Tuning a minibinder against an archaeal PIN domain

The target is a PIN domain-containing protein from a Micrarchaeota archaeon, and the sequence used may be just one domain of it. The site is mostly helical, with a hydrophobic patch bordered by charged side chains.

Target sequence: MYFLDTYAMIEYLRGNRKAEKIIENGDFCTSDYQLMELYYISLREQGENRAEEYFEAFAIAKVSIPERTLKNAMKMRLEFQNKGKNISYVDAIGYAYSLENGMEFVTGDAAFAGLGNVENISR

Starting binder, a 65-residue helical design: MSKEEQEGVERRNAAKLGLRQYVKAGLDREELEEKAREIAERSGVDPSVLDPVLARFDAEQAAAQ

The two are predicted to dock like this:
């Protein structure tokens, strides 16, 4: 099972073959935090009608993020920062949720390179 | 690829995924056809773009028999 970060959703829409294979052949989820970023990027680049459509396309795959997971995500973000890797709050949340639930975290961010539960779709 | 071509790809992919969500939500064939028409109209895509999603649904139903 896959957890999609915002980049993964955007790359699916753009026709990236790795993202298509994951989303069409696997079970996936995401959260309101990633959907919020997707909505903002879509709104900025293509306007409200596209932002609503793209948000809705992924919305049924939304999972709720427990309060404990949010706190764990911030601890993990600090650990990344202590190793010289700066990841966003939203990426930390997705990564933490993925670890806690035995999911593959789908991202394009090099900060996650080499981690066992990460599916990197960067070109 | 031009920006217009890229936006067309994005609209078609969003429409297909949107209909696939309703398949996963358990809508029946008639409900899916109605949703497909609504999605195509709202997205501004040719309705035939969604035919592969309906064909996959039909194949999955036949295999479940």
């Amino acid at each position: 099972m896959y957890f999609l970060d915002t980049y993964a959703m955007i790359e699916y829409l753009r026709g990236n073959r790795k993202a298509e294979k994951i989303i069409e052949n696997g079970d996936f989820c995401t959260s309101d935090y990633q959907l919020m970023e997707l909505y903002y990027i879509s709104l900025r680049e293509q306007g409200e009608n596209r932002a609503e459509e793209y948000f809705e396309a992924f919305a049924i795959a939304k999972v709720s993020i427990p309060e404990r997971t949010l706190k764990n995500a911030m601890k993990m973000r600090l650990e990344f920062q202590n190793k010289g890797k700066n990841i966003s709050y939203v990426d930390a949340i997705g990564y933490a949720y993925s670890l806690e639930n035995g999911m593959e975290f789908v991202t394009g961010d090099a900060a996650f390179a080499g981690l066992g539960n990460v599916e990197n779709i960067s070109r | 690829m031009s920006k217009e071509e890229q936006e067309g790809v994005e609209r078609r992919n969003a429409a297909k995924l949107g209909l696939r969500q309703y398949v996963k939500a358990g809508l029946d064939r008639e409900e899916l056809e109605e949703k497909a028409r609504e999605i195509a109209e709202r997205s501004g895509v040719d309705p035939s773009v969604l035919d592969p999603v309906l064909a996959r649904f039909d194949a999955e139903q036949a295999a479940a028999q």

The binder's first helix makes most of the contacts, running from target Leu13 and Arg14 across to Phe28 and Ile60. Every structure and outcome here comes from computer prediction, with nothing measured in a lab. Each trial mutates the template, meaning the best binder so far, and is compared with it.

1. What do Gln21Tyr and Lys24Val do in the first helix? They are predicted to diminish binding. Both new side chains rest against target Ile60, but the binder shifts, and its Arg42 loses a salt bridge to target Glu56. New polar contacts elsewhere apparently do not compensate.

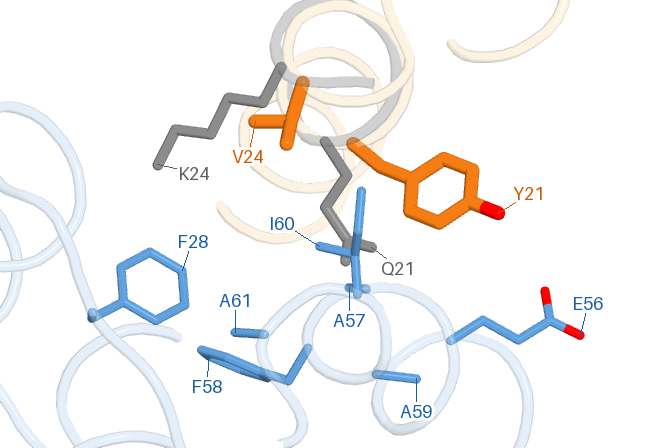
Gln21Tyr and Lys24Val near target Phe28 and Ile60, with old side chains gray, new ones orange and target residues blue. In every panel, a dashed line is a polar contact in that particular model; the description keeps to bonds found in a majority of the models.

2. How do Glu7Lys and Arg11His fare in the same helix? Predicted binding is about unchanged, so the template stays. His11 replaces a like-charge pairing with a hydrogen bond to target Arg50, while Lys7 largely lets go of target Gln46. Gain and loss may cancel.

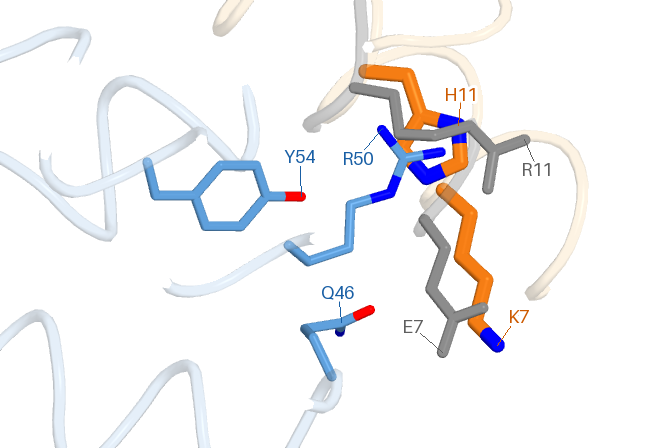
Glu7Lys and Arg11His with target Gln46, Arg50 and Tyr54.

3. What about Glu10Leu with Asn13Gln? The pair scores below the template. Leu10 packs against target Leu13 and Tyr54 but cannot reproduce glutamate's salt bridge to Arg14 or hydrogen bond to Gln46. The longer Gln13 trades its bond to the target's Leu13 backbone for one to Glu20. Either mutation could be responsible.

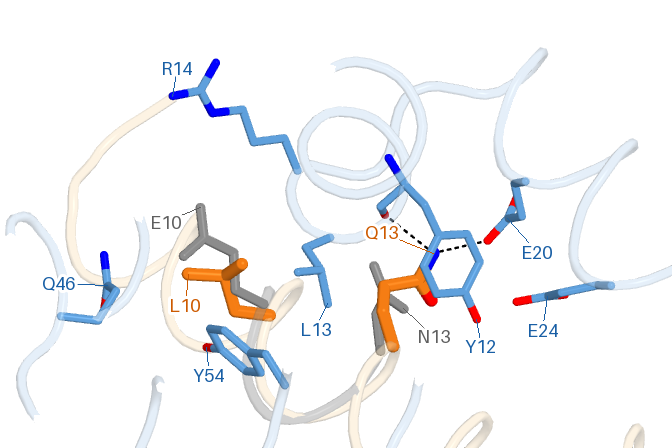
Glu10Leu and Asn13Gln with target Tyr12, Leu13, Arg14 and Glu20.

4. What happens with Glu10Lys, Arg11Asp, Tyr22Phe and Arg42Lys? Predicted binding is reduced. Asp11 pairs with target Arg50, though it sits near the like-charged Glu53. Lys10 gives up the salt bridge to target Arg14, and neither Phe22, which lacks tyrosine's hydroxyl, nor Lys42 holds target Glu56.

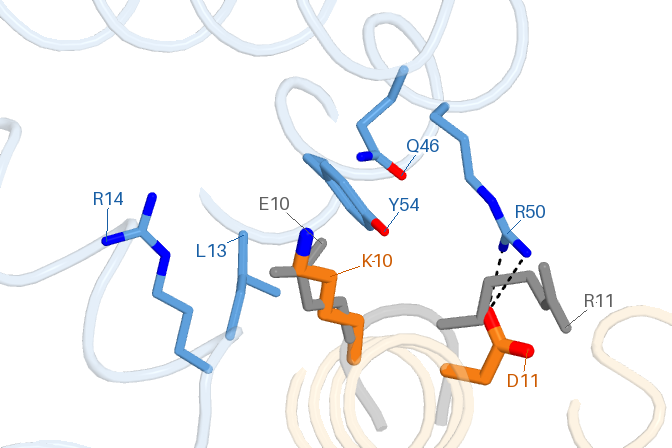
Glu10Lys and Arg11Asp with target Arg14, Gln46 and Arg50.

5. How does the binder respond to Val9Tyr and Ser43Asp? It ranks far worse. No reliable pose emerges, so the new contacts are unknown. Ser43, in the second helix, hydrogen-bonds to target Glu53 in the template, and an acid there might be repelled.

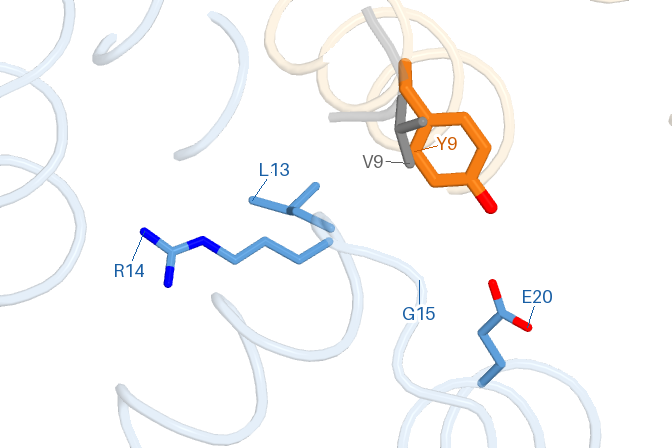
Val9Tyr near target Leu13, Arg14 and Gly15.

6. What follows from Arg11Val, Leu17Tyr, Arg42Val and Arg56Ile, spread over three helices? Predicted binding is greatly reduced, and the model cannot place the binder with confidence. The template's Leu17 nestles among target Tyr12, Phe28, Ala57 and Phe58, where tyrosine may not fit. Removing the arginines also makes the binder more negative against an acid-rich site.

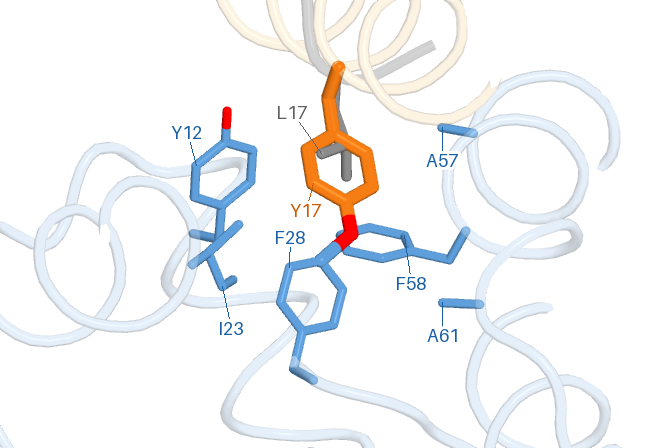
Leu17Tyr among target Tyr12, Phe28, Ala57 and Phe58.

7. What do Val9Leu and Gly18Ser do in the first helix? They are predicted to boost binding, and this design becomes the template. Leu9 only grazes target Leu13, Arg14 and Gly15, and Ser18 brushes Glu53 and Ala57. Such light contacts explain little, though both residues suit a helix better than those they replace.

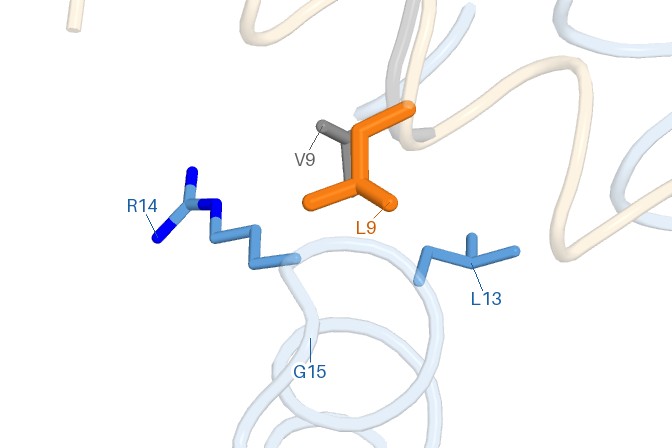
Val9Leu beside target Leu13, Arg14 and Gly15.

8. And Glu7His, Lys24Arg, Ala25Met and Arg42His together? They are predicted to be neutral and are not kept. His7 packs against target Gln46 and Met25 against Ile60, while Arg24 stays peripheral. His42 leans on target Glu53 in place of the salt bridge to Glu56, so added packing may offset lost polar contacts.

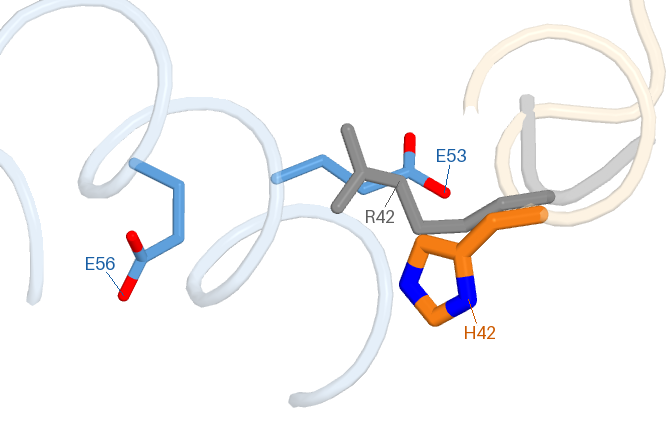
Arg42His with target Glu53 and Glu56.

9. What comes of Ala15Gln, Glu31Gln, Arg37Ala and Ile39Leu? The design scores above the template and replaces it. Gln15 is long enough to hydrogen-bond to target Glu53, which alanine cannot do. In the second helix, Leu39 skims target Glu56, while positions 31 and 37 make no lasting contact. The Gln15 bond is a plausible contributor, but is not tested alone.

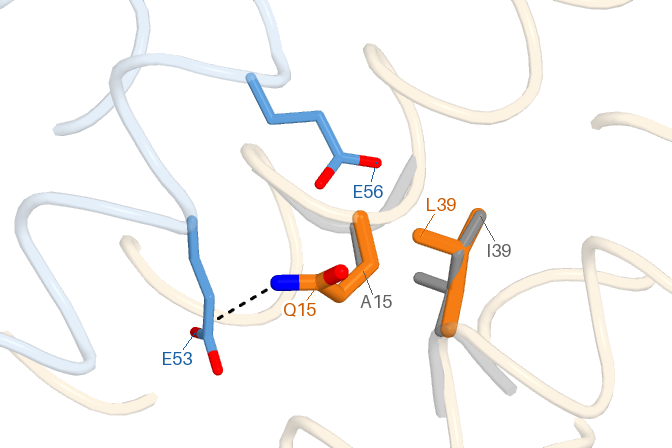
Ala15Gln and Ile39Leu with target Glu53 and Glu56.

10. How do Tyr22Glu and Ser43Phe compare? They are predicted to be strongly deleterious. Glu22 loses tyrosine's hydrogen bond to target Glu56 and its packing on Ile60. Phe43 presses a nonpolar ring against target Glu53 and Glu56, probably a poor match for charged groups that prefer water or polar partners.

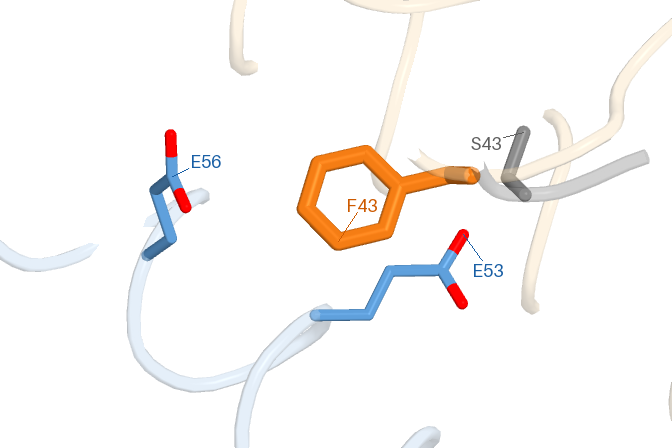
Ser43Phe against target Glu53 and Glu56.

11. What is the effect of Val23Ala and Glu33Asp, in the first and second helices? Predicted binding is improved, and both are carried forward. Neither position steadily touches the target before or after. Binder Lys24 gains a salt bridge to target Asp27, which suggests an indirect effect, though the contacts do not reveal its cause.

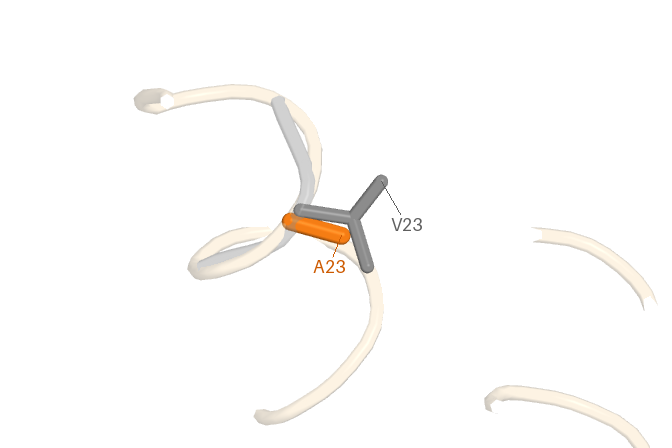
Val23Ala, with no target residue close enough to draw.

12. What about Gln6Glu and Asn13Leu? They rank worse than the template. Glu6 loses the hydrogen bond to the target's Arg14 backbone. The binder's new leucine still packs against target Tyr12 and Leu13, but has no amide to bond with their backbone. Binder Glu10 also loses its salt bridge to target Arg14.

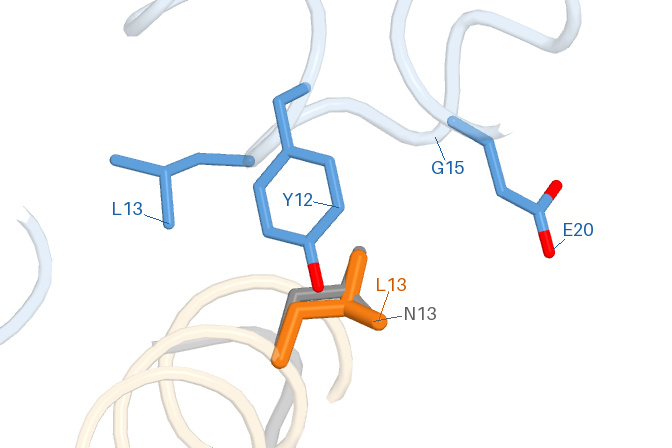
Asn13Leu with target Tyr12 and Leu13.

13. Where do Glu10Asp and Ser18Lys leave the design? It scores far below the template. Asp10 keeps the charge and the bond to target Gln46, but seems too short to reach Arg14. Lys18 forms a salt bridge with target Glu56, yet binder Tyr22 loses both Glu56 and Ile60, perhaps displaced by the longer side chain.

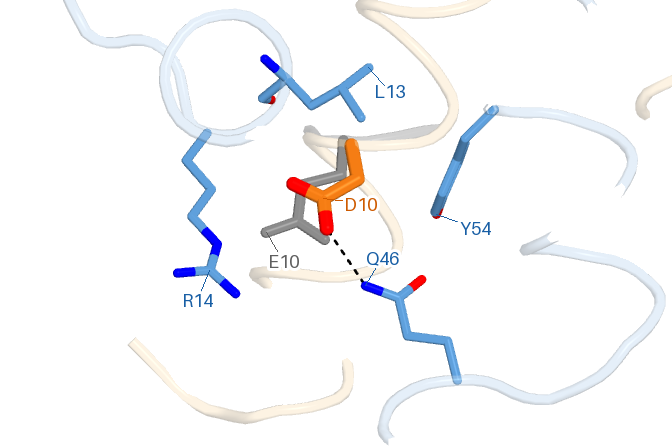
Glu10Asp with target Leu13, Arg14, Gln46 and Tyr54.

14. What do Glu10Lys, Arg11Tyr, Ser43Asp and Arg56Lys do together? They are predicted to diminish binding sharply. Lys10 faces target Arg14 and Asp43 faces target Glu53, both like-charge pairings. Tyr11 packs against target Arg50 and Glu53, but Lys56 drops the hydrogen bond to the target's Glu24 backbone. Repulsion probably contributes.

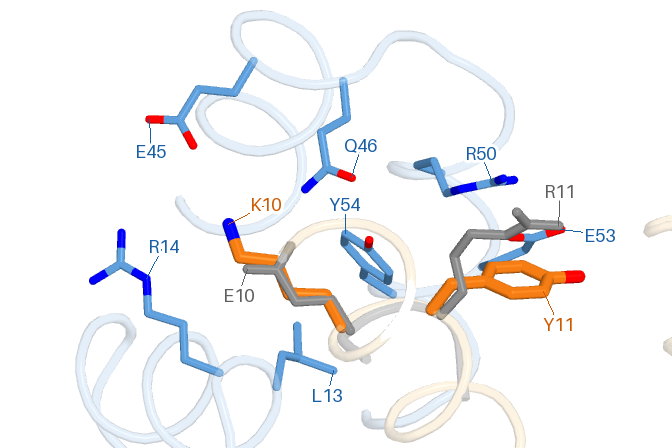
Glu10Lys and Arg11Tyr with target Arg14, Arg50 and Glu53.

15. How about Glu10Gly with Ser43Asn? Predicted binding is reduced. Gly10 makes a backbone hydrogen bond to target Leu13, but has no side chain for Arg14 or Gln46 and may loosen the helix. Asn43 packs against target Glu53. A new salt bridge from binder Glu7 to target Arg50 seems not to cover the loss.

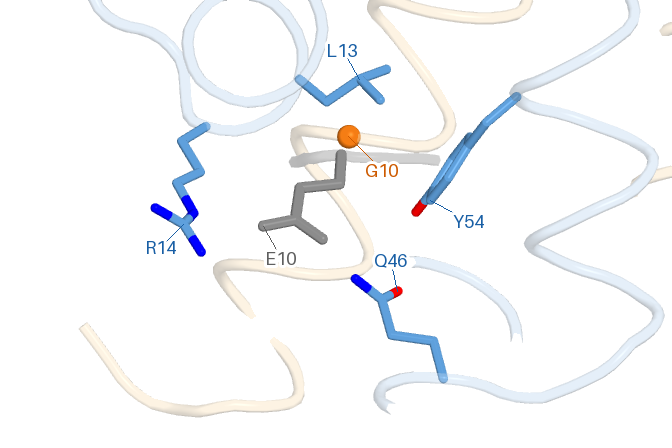
Glu10Gly near target Leu13, Arg14 and Gln46.

16. What happens with the neighboring mutations Ala14Asp and Gln15Ala? The design ranks far worse. Asp14 still packs against target Tyr54 but brings a negative charge close to Glu53, just as Ala15 gives up the hydrogen bond to that residue. An attraction has probably become a repulsion.

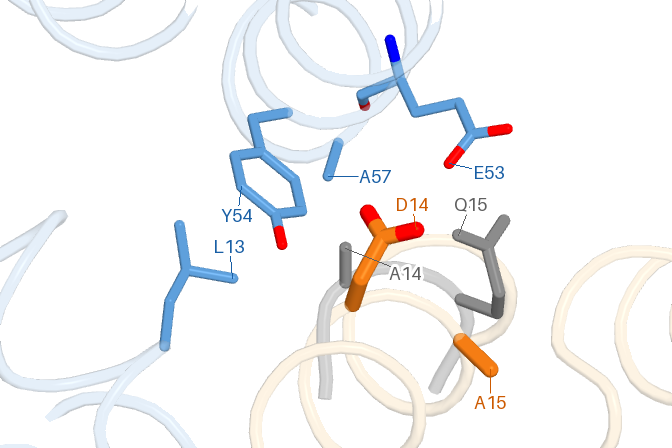
Ala14Asp and Gln15Ala with target Glu53 and Tyr54.

17. How do Leu9Ile and Gln21Arg fare? They are predicted to be highly deleterious. Ile9 slips away from target Gly15, Arg21 keeps glutamine's packing on target Phe28 and Ile60, and binder Tyr22 loses touch with Ile60. These small changes do not explain so large a drop, though a charge beside the hydrophobic patch may be costly.

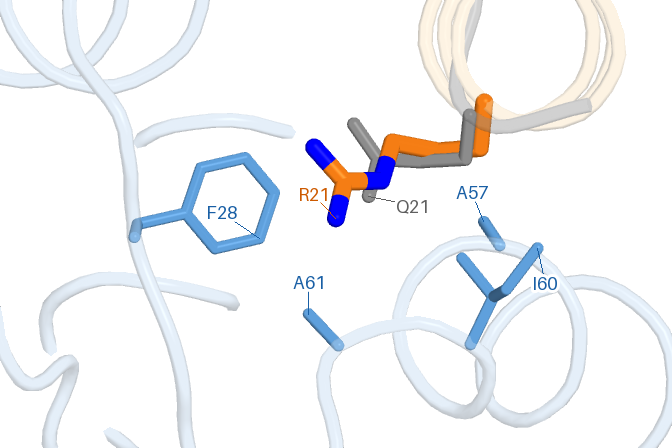
Gln21Arg with target Phe28 and Ile60.

18. What results from Asn13Tyr, Leu17Lys, Ser18Tyr and Arg42Asn? The design scores far below the template, with no trustworthy pose. Lys17 would put a charge into the target's hydrophobic patch, the tyrosines might crowd the interface, and Asn42 cannot form a salt bridge with target Glu56. Their separate effects are unknown.

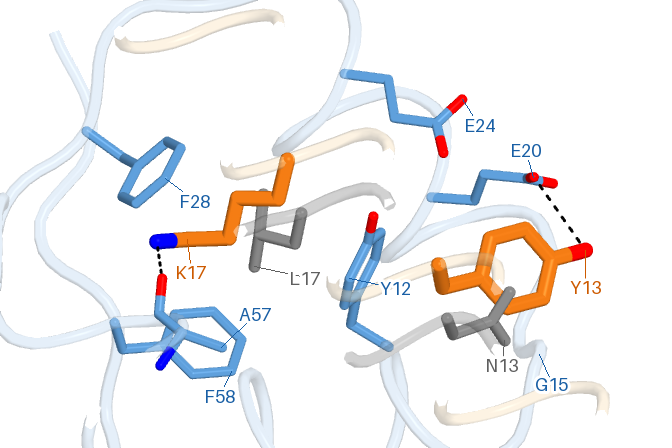
Asn13Tyr and Leu17Lys with target Tyr12, Phe28, Ala57 and Phe58.

The best design overall is the template from trial 11, carrying Val9Leu, Ala15Gln, Gly18Ser, Val23Ala, Glu31Gln, Glu33Asp, Arg37Ala and Ile39Leu. It ranks far better than the start, and its interface is predicted with confidence.

Final binder: MSKEEQEGLERRNAQKLSLRQYAKAGLDREQLDEKAAELAERSGVDPSVLDPVLARFDAEQAAAQ

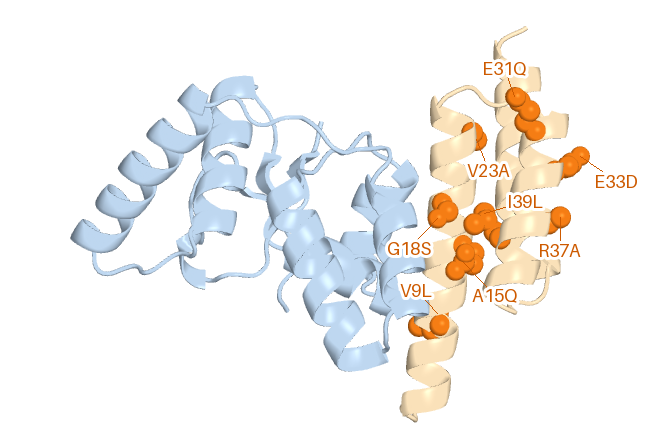
The whole final complex, target pale blue and binder pale orange, with side chains that differ from the start as orange spheres.

So what does this target want? Mutations always come in groups, so preferences at single positions are inferences. The predictions favor a hydrophobic center, with binder Leu17 against target Tyr12, Ile23, Phe28, Ala57 and Phe58, flanked by small residues at 14 and 18 and an uncharged Gln21.

Around that center, they favor polar side chains of the right reach: Glu10 for target Arg14 and Gln46, Asn13 for the backbone of target Tyr12 and Leu13, Gln15 for target Glu53, and Tyr22 for target Glu56 and Ile60. Binder Gln6, Lys24, Arg42 and Arg56 add outer contacts, while positions 7, 11 and 42 show some tolerance.

The predictions argue against replacing binder Glu10 or Asn13, putting bulk or charge at 17 or 18, placing acids at 14 or 43 beside target Glu53, and enlarging Ser43.